# Reshaping a minibinder against a tail assembly chaperone

The binder covers a largely helical surface of a tail assembly chaperone from a marine sediment metagenome, where hydrophobic side chains lie among charged ones. It is a 65-residue minibinder that meets this surface with two helices. Every structure and binding outcome here comes from computation, not experiment.

Target sequence: MADKPIVYDLDVLRPVPEYVLLAGKKIDISFIPSGVAIDLMGVRQQMDELVDTPEKLDKIKEGGEEALKSFQLSAEMCAKITECQYKEMDKEWLLKNTNVAQLQRLIKHITDAIFRSIESTEGEPGKN

Starting binder: MSKKEEAKELEEEMEEMYEEMYEIIEFMESSGSSSSDKRAEIPSLLFDYLYTREEAKELKKELKS

The two are predicted to dock like this:
Amino acid sequence: MADKPIVYDLDVLRPVPEYVLLAGKKIDISFIPSGVAIDLMGVRQQMDELVDTPEKLDKIKEGGEEALKSFQLSAEMCAKITECQYKEMDKEWLLKNTNVAQLQRLIKHITDAIFRSIESTEGEPGKN
Amino acid sequence: MSKKEEAKELEEEMEEMYEEMYEIIEFMESSGSSSSDKRAEIPSLLFDYLYTREEAKELKKELKS
């Protein structure tokens, strides 16, 4: 009955934990360690570069290879979070054990958490 | 509703997603990448677009068989 207490961490910019249930496992998406965040921004930049100009967007209309690249980037991005918490949940595992809707929802939740973290940590003078 | 009409609806949804991505990209180019909230929507829109395209292709494939 006494559920696990909510631990209030007074460290600045630490949010309340947020979990996603996937394959019976709880994945924390609310706090992204700095090393993982740096990697995720690199993967996110690769995804942004797929369609960052009108010319690239036109290529998506015609290319099946771009569709595959988008799926691979999606799974790679998600694996950066899941593999850190559960070693078996790597990119290939995600592609085999989840569907597109699950990955899309997971990506959205992870992306939202990253942008909340970035906006909170703009570290110019006066933002400490 | 027929499979032909379903495929047409999916293609219309694809056109809307494509136009939305196009508008976001043009906005970022004209404003110098100022809107981080809008940029965050592009991966989801792209994924939805590609998924919807595969569904439409399957429906059209069934119509041709």
């Amino acid at each position: 009955m006494a559920d696990k207490p909510i631990v209030y961490d007074l460290d600045v910019l630490r949010p309340v934990p947020e979990y996603v249930l996937l394959a019976g496992k709880k994945i924390d998406i609310s706090f992204i360690p700095s090393g993982v965040a740096i990697d995720l921004m690199g993967v996110r930049q690769q995804m942004d570069e797929l369609v960052d100009t009108p010319e690239k967007l036109d290529k998506i209309k015609e290319g099946g290879e771009e569709a595959l690249k988008s799926f691979q980037l999606s799974a790679e991005m998600c694996a950066k979070i899941t593999e850190c918490q559960y070693k078996e949940m790597d990119k290939e595992w995600l592609l085999k054990n989840t569907n597109v809707a699950q990955l899309q929802r997971l990506i959205k939740h992870i992306t939202d958490a990253i942008f909340r973290s970035i906006e909170s940590t703009e570290g110019e003078p006066g933002k400490n | 509703m027929s499979k032909k009409e379903e495929a047409k609806e999916l293609e219309e949804e694809m056109e809307e997603m494509y136009e939305e991505m196009y508008e976001i990209i043009e906005f970022m180019e004209s404003s110098g990448s100022s809107s981080s909230d809008k940029r965050a929507e592009i991966p989801s829109l792209l994924f939805d677009y590609l998924y919807t395209r595969e569904e439409a292709k399957e429906l059209k494939k069934e119509l041709k068989s």

Each design changes the best design so far, and its changes carry forward only if predicted binding improves.

## 1. Y22D, E29Y and Y49S

On binder helix 1, Tyr22 rests against target Pro54 and Leu57, while Glu29 grazes target residues 52–54. On helix 2, Tyr49 meets target Ile60 and Lys61. The predicted interface likely scores worse than the starting one. No reliable pose emerges; losing two aromatic contacts may be responsible.

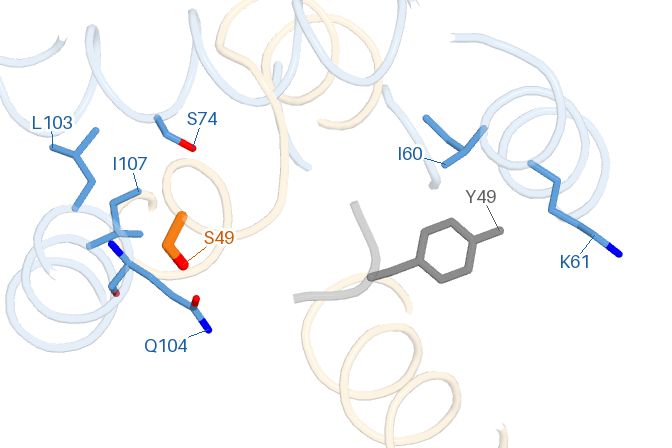
Y49S overlaid on the earlier pose, with the old side chain gray, the new orange, and target residues including Ile60 and Lys61 blue. Throughout, dashed lines are the polar contacts of just the one model drawn; a bond that most other predictions lack is treated as absent in the text.

## 2. Y22W, P43F and L50V

Binder Tyr22 covers target Pro54 and Leu57. On helix 2, Pro43 brushes target Met47 and Asp48, and Leu50 touches target Ala67. According to the structural model, these changes decrease binding. The binder cannot be placed with confidence, and no single change can be blamed.

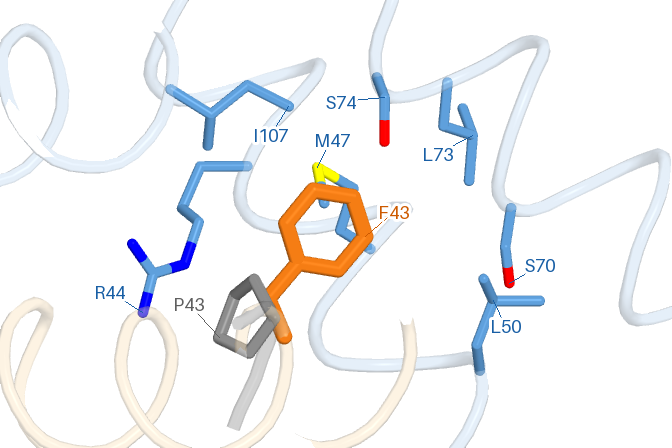
P43F overlaid on the earlier pose, near target Arg44 and Met47.

## 3. E16S, D37K and P43L

Binder Glu16, on helix 1, has no lasting contact. On helix 2, Asp37 sits near the like-charged target Glu119, and Pro43 skims target Met47 and Asp48. The changes are predicted to help binding, and all are kept.

Leu43 now nestles against target Arg44, Met47 and Phe115, Lys37 just reaches target Glu119, and Ser16 remains free. Fuller packing and less repulsion plausibly outweigh contacts lost with target Ile60 and Ala67.

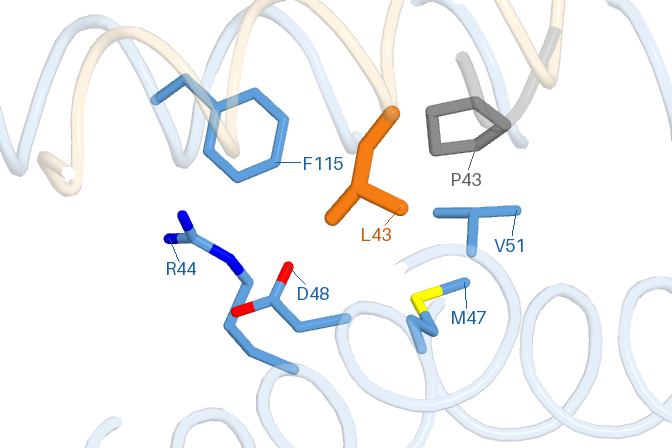
P43L beside target Arg44, Met47 and Phe115.

## 4. I25R and R39Y

Binder Ile25, on helix 1, lies against target Thr53, Pro54 and Leu57; Arg39, on helix 2, meets target Asp48. The computed interface is likely far worse than that of the best design so far. There is no dependable pose, but putting charge on a hydrophobic patch and removing it beside an aspartate could both be costly.

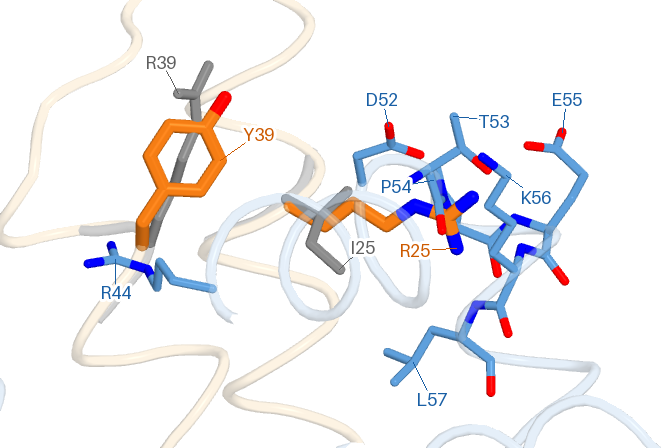
I25R and R39Y overlaid on the earlier pose, near target Arg44, Pro54 and Leu57.

## 5. I25V, S35D and A40R

Binder Ile25 touches target Thr53, Pro54 and Leu57, loop residue Ser35 has no steady partner, and Ala40 on helix 2 meets target Phe115. In the model, these changes increase binding, so they carry forward.

Val25 keeps those contacts and adds target Asp52, while Asp35 stays unengaged. Arg40 lies against target Phe115 and forms a salt bridge with target Glu119. Its long, positively tipped side chain suits that pair, though its contribution is not isolated.

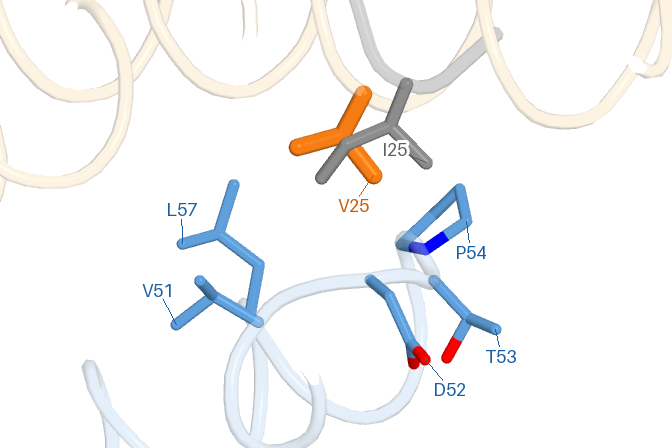
I25V beside target Asp52, Thr53, Pro54 and Leu57.

## 6. M21L and Y49D

Binder Met21, on helix 1, contacts target Leu57, and Tyr49 now only grazes target Lys61. The pair is predicted to hurt binding badly. With no trustworthy pose, the cause is uncertain: branched leucine may fit poorly, or aspartate may be costly to shield from water.

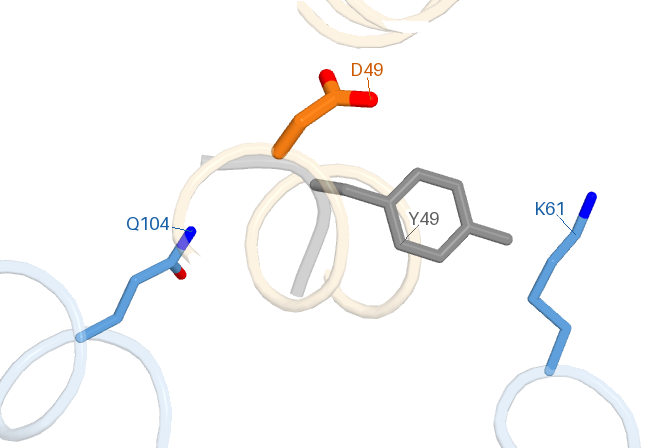
Y49D near target Lys61 and Gln104.

## 7. L50V

Binder Leu50 now leans on target Gln104. The predicted interface for L50V likely scores below that of the best design so far. The model settles on no clear pose. Valine's shorter reach may be a handicap in this setting.

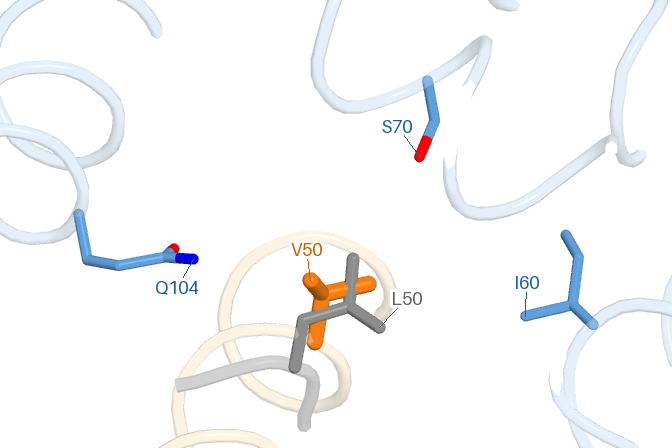
L50V with target Ile60, Ser70 and Gln104.

## 8. L50V and R53Q

Binder Leu50 touches target Gln104, while Arg53, also on helix 2, hydrogen-bonds to the backbone of target Ile60 and Lys61. According to the model, the pair leaves binding about the same, and is not kept.

The pose shifts. Val50 meets target Leu68, Gln53 bonds to the backbone of target Ile60, Lys61 and Gly64, and binder Leu46 gains packing, but binder Arg40 loses its packing on target Phe115 and its salt bridge. Glutamine seems to offset the cost of valine by supporting another arrangement.

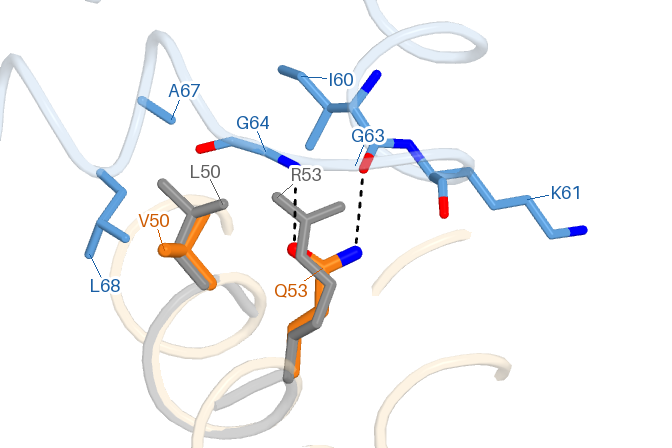
R53Q and L50V near target Ile60, Lys61, Gly64 and Leu68, with the old binder overlaid on the new pose.

## 9. S44N and E54L

On binder helix 2, Ser44 hydrogen-bonds to target Lys108 and Glu54 rests on target Val100. The changes are predicted to be roughly neutral and are set aside. Leu54 contacts target Phe71 and Val100, whereas Asn44 loses the bond and merely brushes target Thr111. Added hydrophobic packing may balance contacts lost around target Lys108.

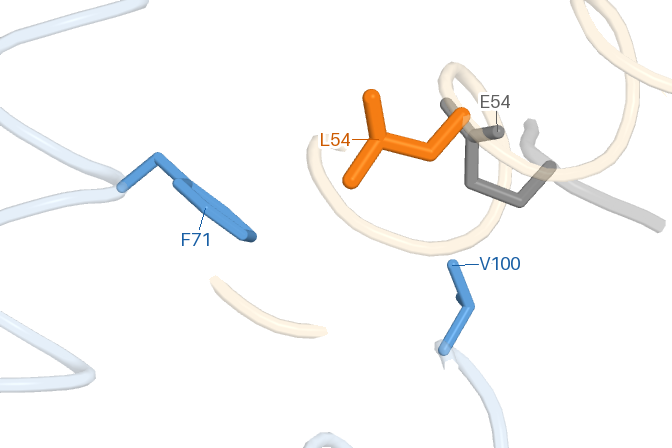
E54L beside target Phe71 and Val100.

## 10. V25Y and E54K

Binder Val25 sits against target Asp52, Thr53, Pro54 and Leu57, and Glu54 against target Val100. The computed interface likely scores far below that of the best design so far. No convincing pose results. Tyrosine may be too bulky here, although the charge reversal could also matter.

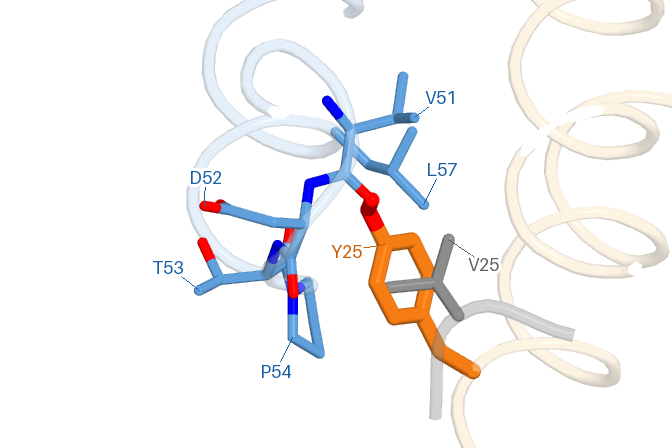
V25Y among target Asp52, Thr53, Pro54 and Leu57.

## 11. Y22W and R53Y

Binder Tyr22 covers target Pro54 and Leu57, and Arg53 bonds to the backbone of target Ile60 and Lys61. Modelled binding decreases sharply. The placement is unreliable, but tryptophan may crowd its site, and a rigid tyrosine may miss backbone groups that arginine or glutamine can reach.

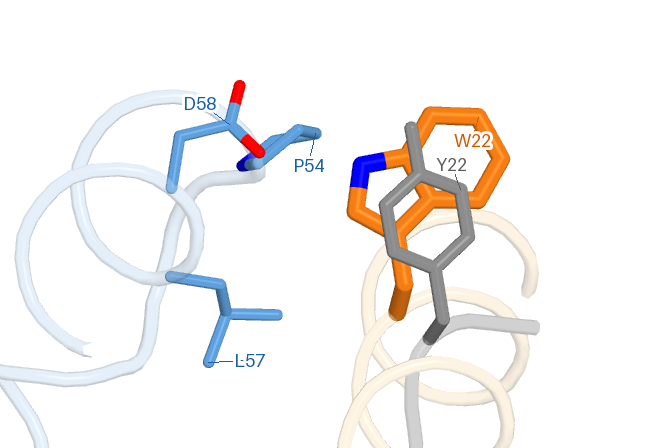
Y22W beside target Pro54, Leu57 and Asp58.

## 12. Y18M and I42R

Binder Tyr18, on helix 1, touches target Leu57 and Lys61 and hydrogen-bonds to target Asp58. Ile42, on helix 2, meets target Val51. These changes are expected to help binding, and both are kept.

Met18 preserves the packing, while binder Tyr22 takes over the bond to target Asp58. Arg42 contacts target Val51 and Asp52, and binder Leu46 and Tyr49 gain packing. Flexible methionine and a positive charge near an acidic loop residue may let the helices settle better.

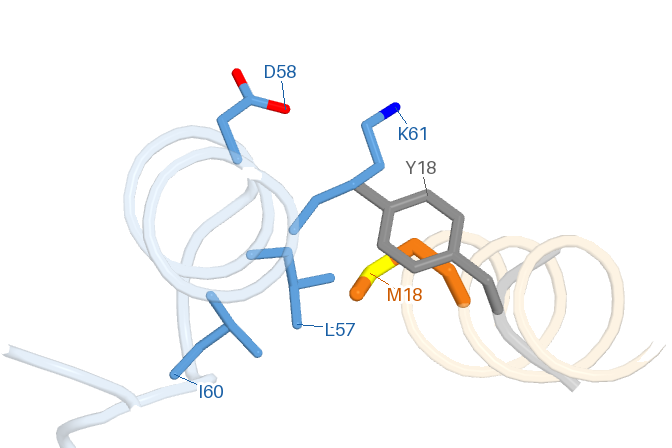
Y18M with target Leu57, Asp58 and Lys61.

## 13. S44M and Y51F

Binder Ser44 bonds to target Lys108, and Tyr51, further along helix 2, lies across target Ala101, Gln104 and Arg105. The predicted interface is likely far worse than that of the best design so far. No firm pose is available. Both changes remove a hydroxyl, which may suit this polar stretch poorly.

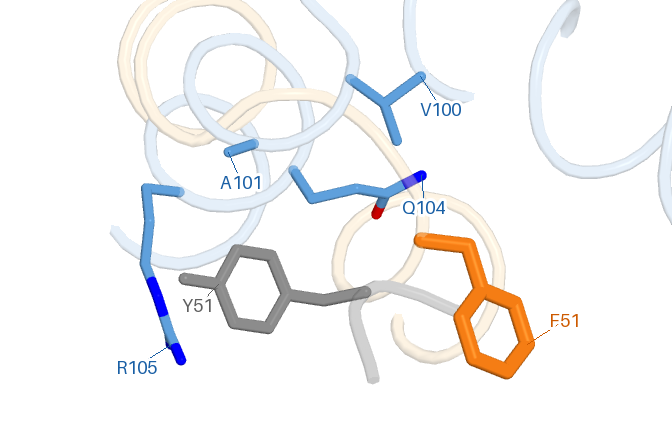
Y51F overlaid on the earlier pose, near target Ala101, Gln104 and Arg105.

## 14. F47Q

Binder Phe47, on helix 2, sits among target Met47, Ile107 and Thr111. According to the model, F47Q leaves binding essentially unaffected, and phenylalanine stays. Gln47 meets target Gln104 instead, and binder Leu43 loses target Phe115. The contacts do not explain why losing the ring costs so little.

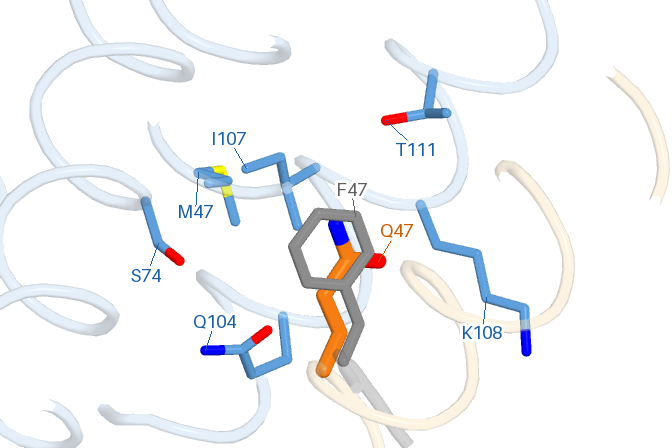
F47Q among target Met47, Gln104, Ile107 and Thr111.

## 15. E55Q

Binder Glu55, on helix 2, has no lasting target contact. The change is predicted to help binding and carries forward.

Gln55 has no steady partner either. Binder Leu50 regains target Gln104, but other contacts lapse, including the salt bridge from binder Arg40. These shifts do not explain the gain; an indirect effect of removing negative charge is possible.

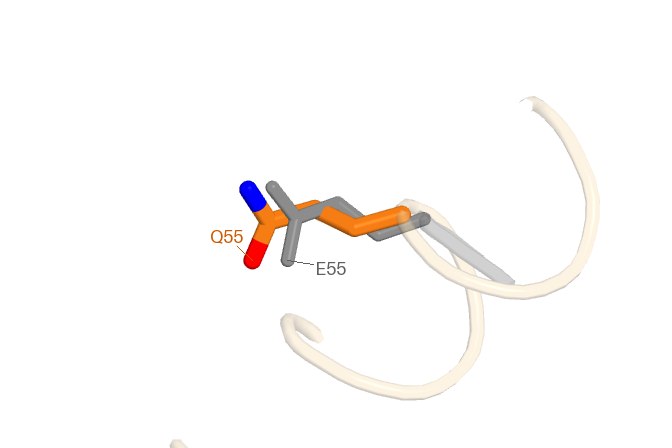
E55Q, with no target residue close enough to draw.

## 16. S36E and R53Q

Binder Ser36, early in helix 2, grazes target Arg44, while Arg53 bonds to the backbone of target Ile60 and Lys61. The predicted interface likely scores better than that of the best design so far, and both changes are kept.

Glu36 forms a salt bridge with target Arg44, Gln53 only brushes target Ile60 and Lys61, and binder Leu50 gains target Phe71. The new charge pair and packing may outweigh the lost backbone bonds.

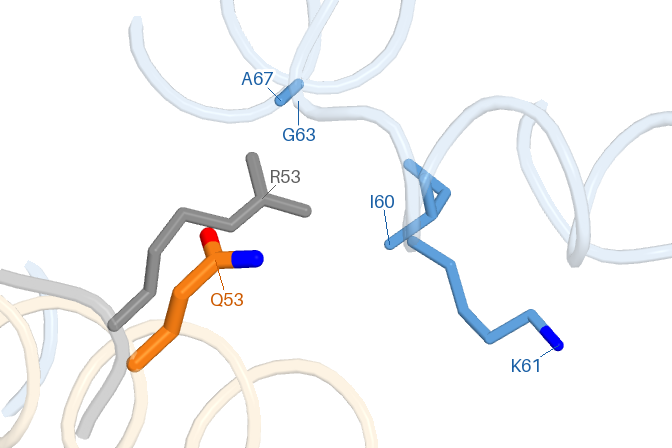
R53Q near target Ile60 and Lys61.

## What this target wants from a binder

Design 16 is the best overall, with a confidently modelled interface and far better predicted binding than the start. It carries E16S, Y18M, I25V, S35D, S36E, D37K, A40R, I42R, P43L, R53Q and E55Q.

Final binder: MSKKEEAKELEEEMESMMEEMYEIVEFMESSGSSDEKKRRERLSLLFDYLYTQEQAKELKKELKS

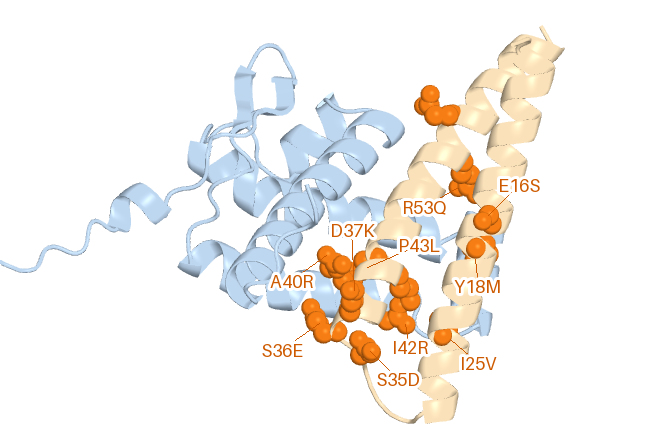
The final complex, with the target pale blue, the binder pale orange and side chains that differ from the start as orange spheres.

On helix 1, the predictions favor hydrophobic cover for target Pro54 and Leu57, supplied by binder Met18, Met21, Tyr22 and a compact Val25. On helix 2, they favor leucines at 43, 46 and 50, reaching target Met47, Val51 and Phe71 respectively. Binder Tyr49 and Tyr51 extend this packing, while position 47 accepts phenylalanine or glutamine.

Around that core, the predictions favor complementary polar groups. Binder Glu36 pairs with target Arg44, binder Arg39 and Arg40 with target Asp48 and Glu119, and binder Ser44 and Asp48 with target Lys108. Binder Arg42 lies beside target Asp52, position 53 suits arginine or glutamine, and glutamine is preferred to glutamate at 55.

The predictions argue against L50V on its own. They also caution against arginine or tyrosine at binder position 25, aromatics at 39, 43 or 53, replacing Tyr22 or Tyr49, and removing both hydroxyls at 44 and 51, although those warnings all come from combined changes.